A phenylalanine on a helix, flanked by leucines, is the most distinctive residue of this site. It belongs to a polymerase nucleotidyl transferase domain-containing protein from Brevibacterium, and the binder is an antibody Fv. All structures and binding outcomes here are computed rather than measured.

Target sequence: MRSEAESEMLRLVRSHASELIDSLAELGGRDISVFGSVARGEDGPDSDVDLLVDLDESVGLFRLLEMRAVAEQILGRKVDVIPRRDLKAEVLEAALLDEYRL

Starting binder: VH: QVQLQQPGAELVKPGASVKLSCKASGYTFTDYAMNWVKQRPGQGLEWIGNVFVRTLIINYNEKFKNKATLTVDTSSSTAYMQLSSLTSDDSAFYYCVRSEDDTLAYWGQGTLVTVSA VL: EIVMTQAAPSVPVTPGESVSISCRSSKSLLYLNGYTYLNWFLQRPGQSPQLLIYRVSNRFSGVPDRFSGSGSETAFTLRTSRVEAEDVGVYYCMQTLEFPFTFGSGTKLELK

The predicted pose of the binder on its target:
Amino acid sequence: MRSEAESEMLRLVRSHASELIDSLAELGGRDISVFGSVARGEDGPDSDVDLLVDLDESVGLFRLLEMRAVAEQILGRKVDVIPRRDLKAEVLEAALLDEYRL
Amino acid sequence: QVQLQQPGAELVKPGASVKLSCKASGYTFTDYAMNWVKQRPGQGLEWIGNVFVRTLIINYNEKFKNKATLTVDTSSSTAYMQLSSLTSDDSAFYYCVRSEDDTLAYWGQGTLVTVSA
Amino acid sequence: EIVMTQAAPSVPVTPGESVSISCRSSKSLLYLNGYTYLNWFLQRPGQSPQLLIYRVSNRFSGVPDRFSGSGSETAFTLRTSRVEAEDVGVYYCMQTLEFPFTFGSGTKLELK
Repeated sequence: MRSEAESEMLRLVRSHASELIDSLAELGGRDISVFGSVARGEDGPDSDVDLLVDLDESVGLFRLLEMRAVAEQILGRKVDVIPRRDLKAEVLEAALLDEYRL
Repeated sequence: QVQLQQPGAELVKPGASVKLSCKASGYTFTDYAMNWVKQRPGQGLEWIGNVFVRTLIINYNEKFKNKATLTVDTSSSTAYMQLSSLTSDDSAFYYCVRSEDDTLAYWGQGTLVTVSA
Repeated sequence: EIVMTQAAPSVPVTPGESVSISCRSSKSLLYLNGYTYLNWFLQRPGQSPQLLIYRVSNRFSGVPDRFSGSGSETAFTLRTSRVEAEDVGVYYCMQTLEFPFTFGSGTKLELK
């Protein structure tokens, strides 16, 4: 329905981009992108925000859970934070076609 | 030498509040999350919640979100848990536990809270 | 919330025997990175829990090699060979895949 215009959700994420970048960088997350339904303008009011990140070598699961919690606090909604290194190649390729880099 | 120092016991009255402390040493306090775990005498373990000390993000087990309040004081490397509106169901050991990468490796000795009239 | 089930509340054992303790989760503990986030703890009488095993099968520092863990996704086993008196206590499994972190109800290892 909103595929022809930037979604309200993508606009929300862009309005917080600096805060997201800075906060996740402090935790070891870099090169943040939006992907999935929000990046394609296909999100609904209940859609999660999906973020791709690159992780510093030392980042483990609990730091990733912290990144998710920080992103959710900043955006006021459910966020998945997904390291590029954790995706299967075909899933990553698909995500990269539609990604919106922050 | 990670150490988490907790008082051994607290005796409190029903309806009151108590604030439990956990003093951390031997590591950089802000680099790790601090968790709290409840254990009633002779019973199992329940995760109460944690604080990500660097970001001050708090995650509660829904069961405890109206019972426990988690805070930290970074200047003294001390984590706190306040328990409110105490009842006999709150009588238990309470452990602070430092996160480690993807598990809970370092446990305090626990504080025994006894709620009695 | 992920439910962790330890069906046996206690297991009697004779010193020198091998013993296994089972744990099941209500959903897969496998994460996208290929790791499975299941942990085992031992609580000896009068002590705090201590970490034995993380990510199914990795022994924590200082844990004797007679302890081993195995399993996949939703079904897990802690095994100790040649049980010693110091192995007496309650064994808990725990998941750290997602909040809230959850424990099994515990399995008490008792000497006969």

Numbering runs sequentially along each chain. Binder residues are marked HC (heavy chain) or LC (light chain), and unmarked residues are the target's. The phenylalanine is F62, and each variant is compared with the parent, the best design so far.

The first variant combines HC T55R and HC T103I. HC T55, in CDR-H2, hydrogen-bonds to E66 and rests against L27 and V70, while HC T103, in CDR-H3, only grazes F62. The pair: a far worse binder, by prediction. No reliable bound structure emerges. Arginine might seem a good partner for E66, but it may be too long for the space threonine fills, and either mutation could be responsible.

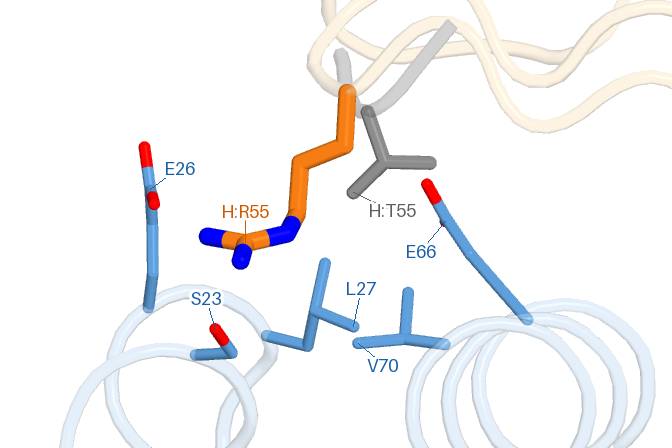
HC T55R laid onto the parent's pose near L27, E66 and V70, with the old side chain gray, the new one orange and target residues blue. Dashes in these pictures mark polar contacts in a single prediction; the text counts only contacts that most of the models share.

Next come HC F52L, HC D101N and LC F101T. HC F52 lies against F62, L65 and E66, HC D101 makes a backbone-to-backbone hydrogen bond with F62, and LC F101 touches F62 and L65. With these mutations, the binder likely ranks far below the parent. Its placement becomes uncertain, perhaps because two aromatic rings leave the same hydrophobic patch at once.

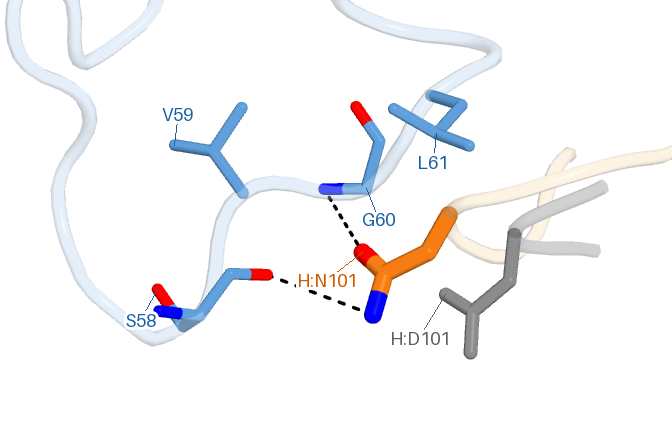
HC D101N with target S58, V59, G60 and L61.

HC F52M, HC T103Q and HC L104Y all change neighbours of F62: HC F52 and HC L104 press against it, and HC T103 brushes it. This trio is probably much looser than the parent. The model cannot settle on a complex. Flexible methionine may replace a flat ring poorly, or tyrosine may crowd the patch.

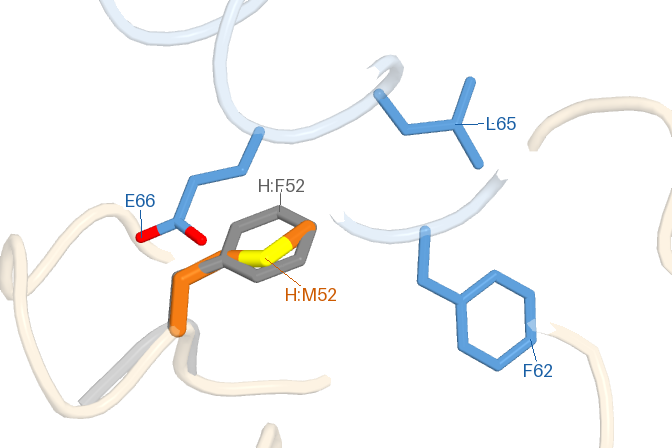
HC F52M laid onto the parent's pose beside F62, L65 and E66.

HC D102M is paired with LC F99Y. HC D102 skims L61 and F62, and LC F99, in CDR-L3, contacts L65. What the pair does to predicted binding is weaken it sharply. There is no dependable structure to inspect, and the parent's contacts do not explain so large a loss.

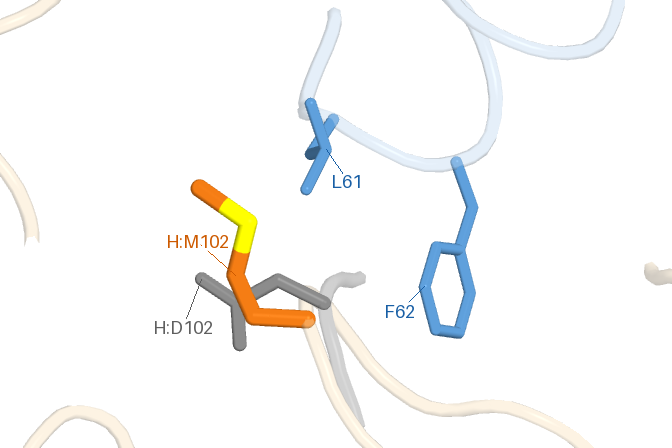
HC D102M laid onto the parent's pose near L61 and F62.

In CDR-L1, LC N33D changes a residue lying against D86, and LC L38S changes one with no steady target contact. Where these are made, predicted affinity climbs, and both pass into the new parent. LC D33 still meets D86, and LC S38 stays clear of the target. The contacts do not explain the gain, since neighbouring aspartates would ordinarily repel.

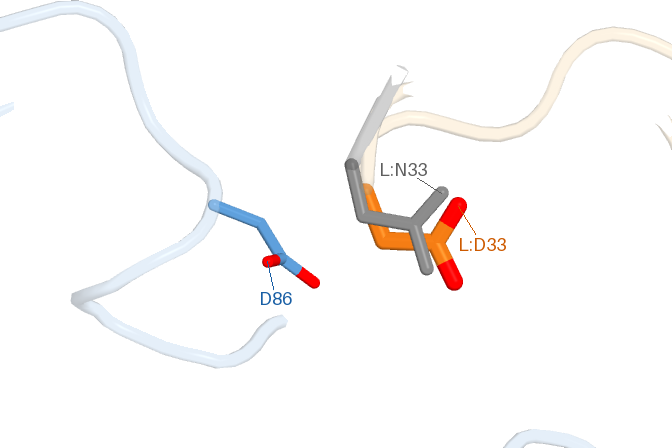
LC N33D beside target D86.

HC F52S, LC L32I and LC Y37R follow. In this parent, HC F52 touches L65 and E66, LC L32 grazes I82 and D86, and LC Y37 leans on L61. Summed up, the prediction is much worse. No trustworthy binding mode appears. Trading two rings for a small polar group and a charge plausibly strips cover from the target's leucines.

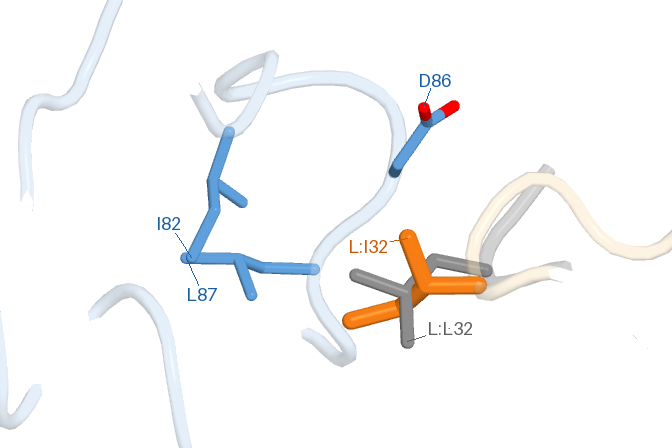
LC L32I laid onto the parent's pose near I82, D86 and L87.

HC F52T alters only the ring lying against L65 and E66. The predicted result: a far worse binder. The complex is again unresolved, but here a single mutation accounts for it. Threonine probably lacks the reach and broad surface needed to cover this part of the helix.

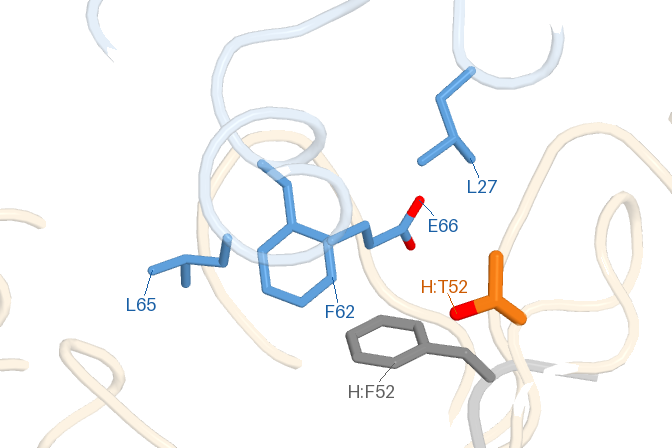
HC F52T with target L27, F62, L65 and E66.

HC D101R reverses the charge of the residue whose backbone bonds to F62. With it, the binder likely ranks far below the parent. No convincing pose is found, which suggests that this parent cannot accommodate the arginine, though it does not show why.

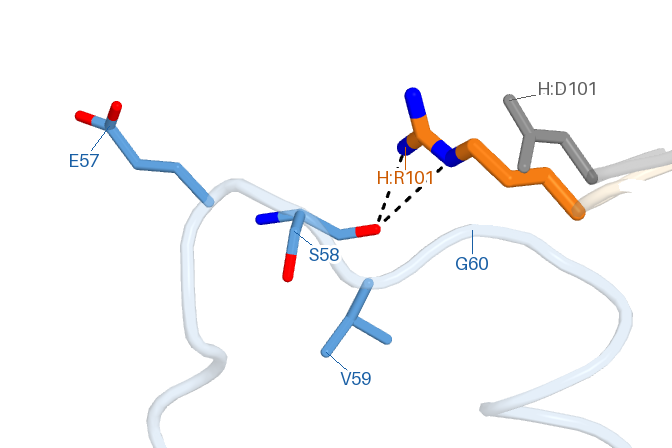
HC D101R with target E57, S58, V59 and G60.

LC T96I replaces a CDR-L3 threonine that now sits against F62. This one is probably far looser than the parent. The isoleucine loses that contact and only skims L61 and L65. Added grease does not guarantee packing, and the larger side chain may fit this spot badly.

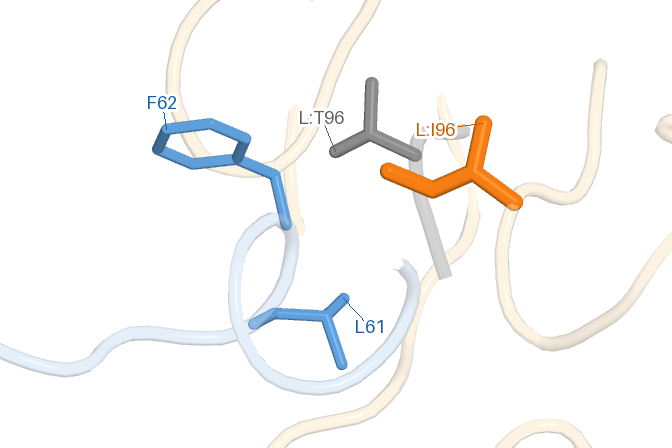
LC T96I near target L61 and F62.

HC V53P changes a CDR-H2 residue with no steady hold on the target. Its predicted effect is to strengthen binding, so it joins the parent. Proline makes no steady contact either, but HC F52 leaves L65, and HC R54 is no longer close to the like-charged R63. Proline restricts the backbone, so it may hold the loop in a shape that eases this repulsion.

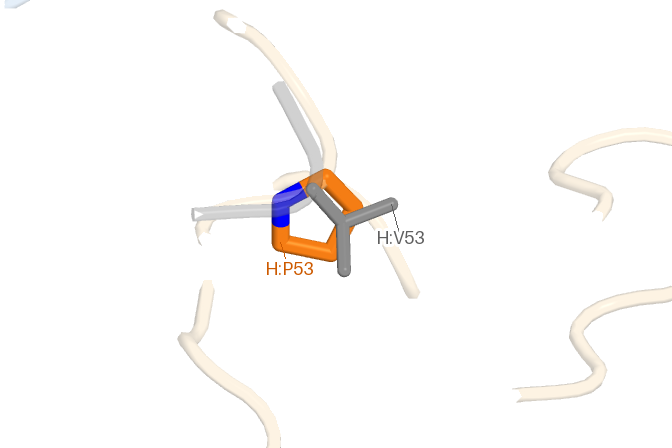
HC V53P, with no target residue close enough to draw.

HC T55D, LC L32M and LC Y37V come together. HC T55 bonds to E66 and touches L27 and V70, LC L32 brushes I82, D86 and L87, and LC Y37 rests on L61. Where these are made, modelled affinity falls steeply. LC M32 packs against I82 and D86, LC V37 keeps L61, and HC D102 gains it. However, HC D55 puts a negative charge beside E66 in place of the hydrogen bond, and HC R54 returns toward R63. These two repulsions are plausible causes, though no mutation is isolated.

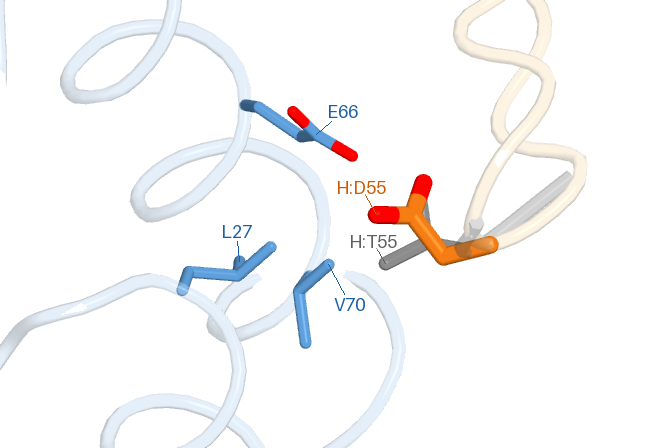
HC T55D with target L27, E66 and V70.

HC D101Q puts a neutral amide at the position whose backbone bonds to F62. In brief, the forecast is much worse. Glutamine holds no steady contact, while HC D102 now touches L61 and bonds to the backbones of L61 and F62. The loop seems to shift, and the new bonds apparently do not compensate.

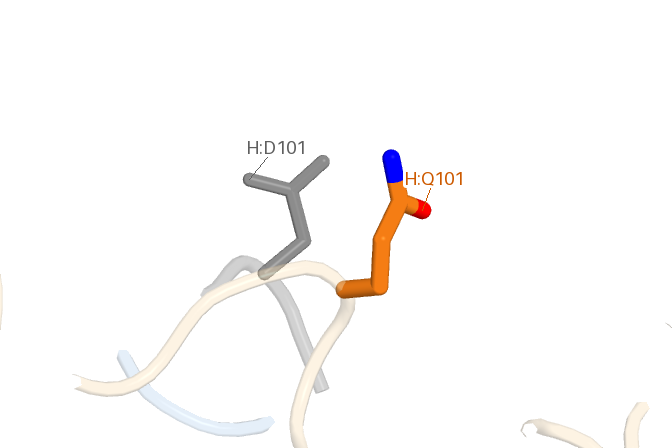
HC D101Q with the parent laid onto the new pose and no target residue close enough to draw.

HC D101R is now combined with LC L97V and LC F99Y. HC D101 has its backbone bond to F62, LC L97 grazes L61 and L65, and LC F99 lies against L65. The three together: a better predicted binder, and the new parent. HC R101 hydrogen-bonds to the backbone of E57 and V59, lies over G60, and bonds backbone to backbone with L61 and F62. LC V97 has no steady contact, and LC Y99 only skims L65 and R68. HC F52 regains F62, HC D31 bonds to R63 and HC I57 reaches Q73, though contacts with L27 and L64 lapse, as does that of LC T96 with F62.

Arginine suits a loop of exposed carbonyls, which may explain the gain. Yet both HC D101R and LC F99Y appeared in earlier losing variants. The two light-chain mutations, or the inherited HC P53, may let the arginine fit, so none earns the credit alone.

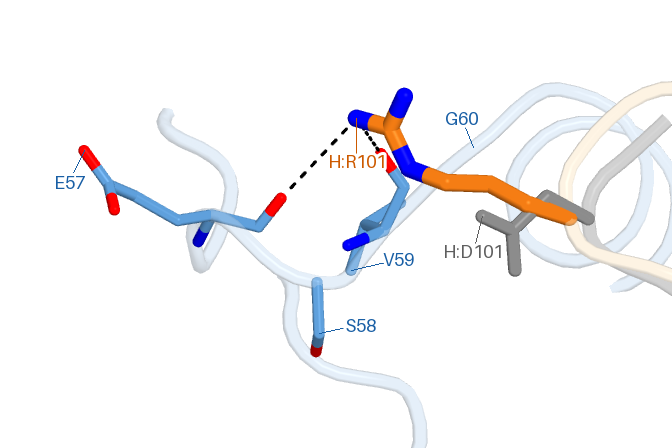
HC D101R with target E57, S58, V59 and G60.

HC F52Y and HC I57Q add polarity to CDR-H2, where HC F52 touches F62 and E66, and HC I57 covers A69, V70 and Q73. With both, the binder likely ranks far below the parent. Tyrosine keeps the ring's contacts and bonds to the F62 backbone, while glutamine keeps A69 and bonds to Q73 but loses V70. The new hydrogen bonds may not repay the lost packing and the cost of pulling polar groups from water.

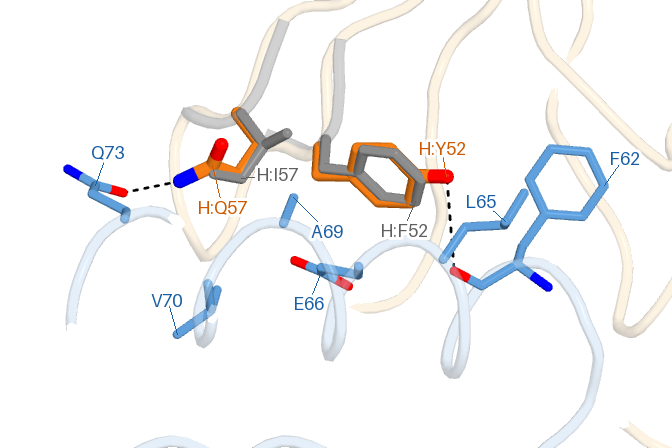
HC I57Q and HC F52Y with target F62, L65, E66, A69, V70 and Q73.

LC D33M replaces an aspartate now lying against L64 and P83. It is probably indistinguishable from the parent in binding, and is not kept. Methionine reaches L55, G60, L61 and L64 and makes a backbone hydrogen bond to D86. Other contacts form, including a bond from LC Y31 to R68, but HC L104 leaves F62, and LC L32 trades D80 and I82 for L64. The gains and losses seem to cancel.

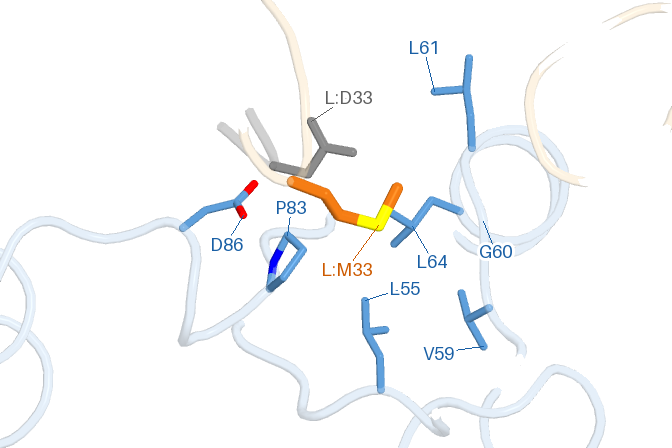
LC D33M with target L55, V59, G60, L61, L64, P83 and D86.

HC R54N, HC T55V and HC D102N are made together. HC R54 grazes E66, HC T55 bonds to E66 and touches V70, and HC D102 bonds to the L61 backbone. What they do to computed binding is weaken it greatly. No credible complex remains. Valine has threonine's shape without its hydroxyl, so the lost E66 bond is one suspect among the three changes.

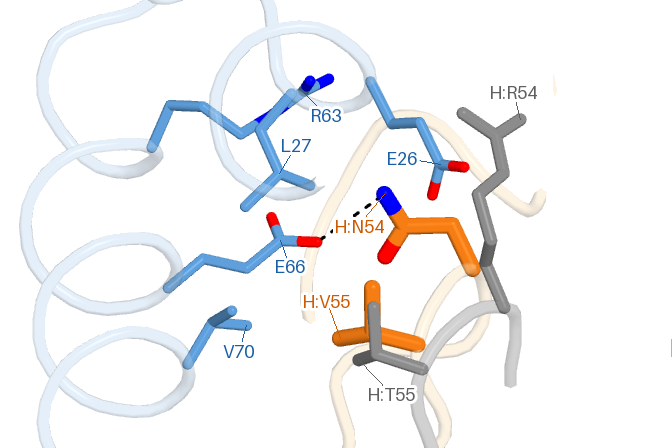
HC T55V and HC R54N with target E26, L27, R63, E66 and V70.

The best design carries HC V53P and D101R with LC N33D, L38S, L97V and F99Y. It is predicted to bind far better than the start, with a confidently modelled interface.

Final sequence: VH: QVQLQQPGAELVKPGASVKLSCKASGYTFTDYAMNWVKQRPGQGLEWIGNVFPRTLIINYNEKFKNKATLTVDTSSSTAYMQLSSLTSDDSAFYYCVRSERDTLAYWGQGTLVTVSA VL: EIVMTQAAPSVPVTPGESVSISCRSSKSLLYLDGYTYSNWFLQRPGQSPQLLIYRVSNRFSGVPDRFSGSGSETAFTLRTSRVEAEDVGVYYCMQTVEYPFTFGSGTKLELK

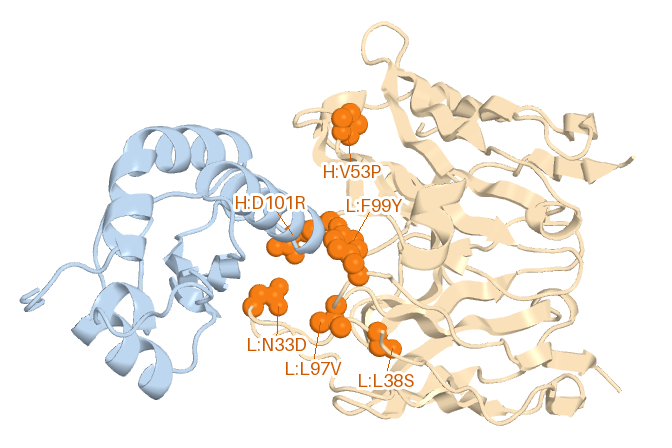
The whole final complex, with the target pale blue, the binder pale orange and side chains that differ from the start as orange spheres.

The predictions favor a largely hydrophobic cradle around L61, F62 and L65, formed by HC F52, HC S99, HC L104, LC Y31, LC Y37 and LC F101. Further along the helix, they favor a small hydrogen-bond donor, HC T55, against E66 and a nonpolar HC I57 over A69 and V70, although both were changed only in combinations. The backbone from E57 to F62 offers hydrogen bonds to HC R101 and HC D102, but that arginine is favored only with the accompanying mutations. Proline is favored at HC 53, and LC 33 accepts either aspartate or methionine.

The predictions argue against shrinking HC F52, against isoleucine at LC 96 and against glutamine at HC 101. More tentatively, they discourage placing like charges beside E66 or R63, and trading hydrophobic packing for extra hydrogen bonds.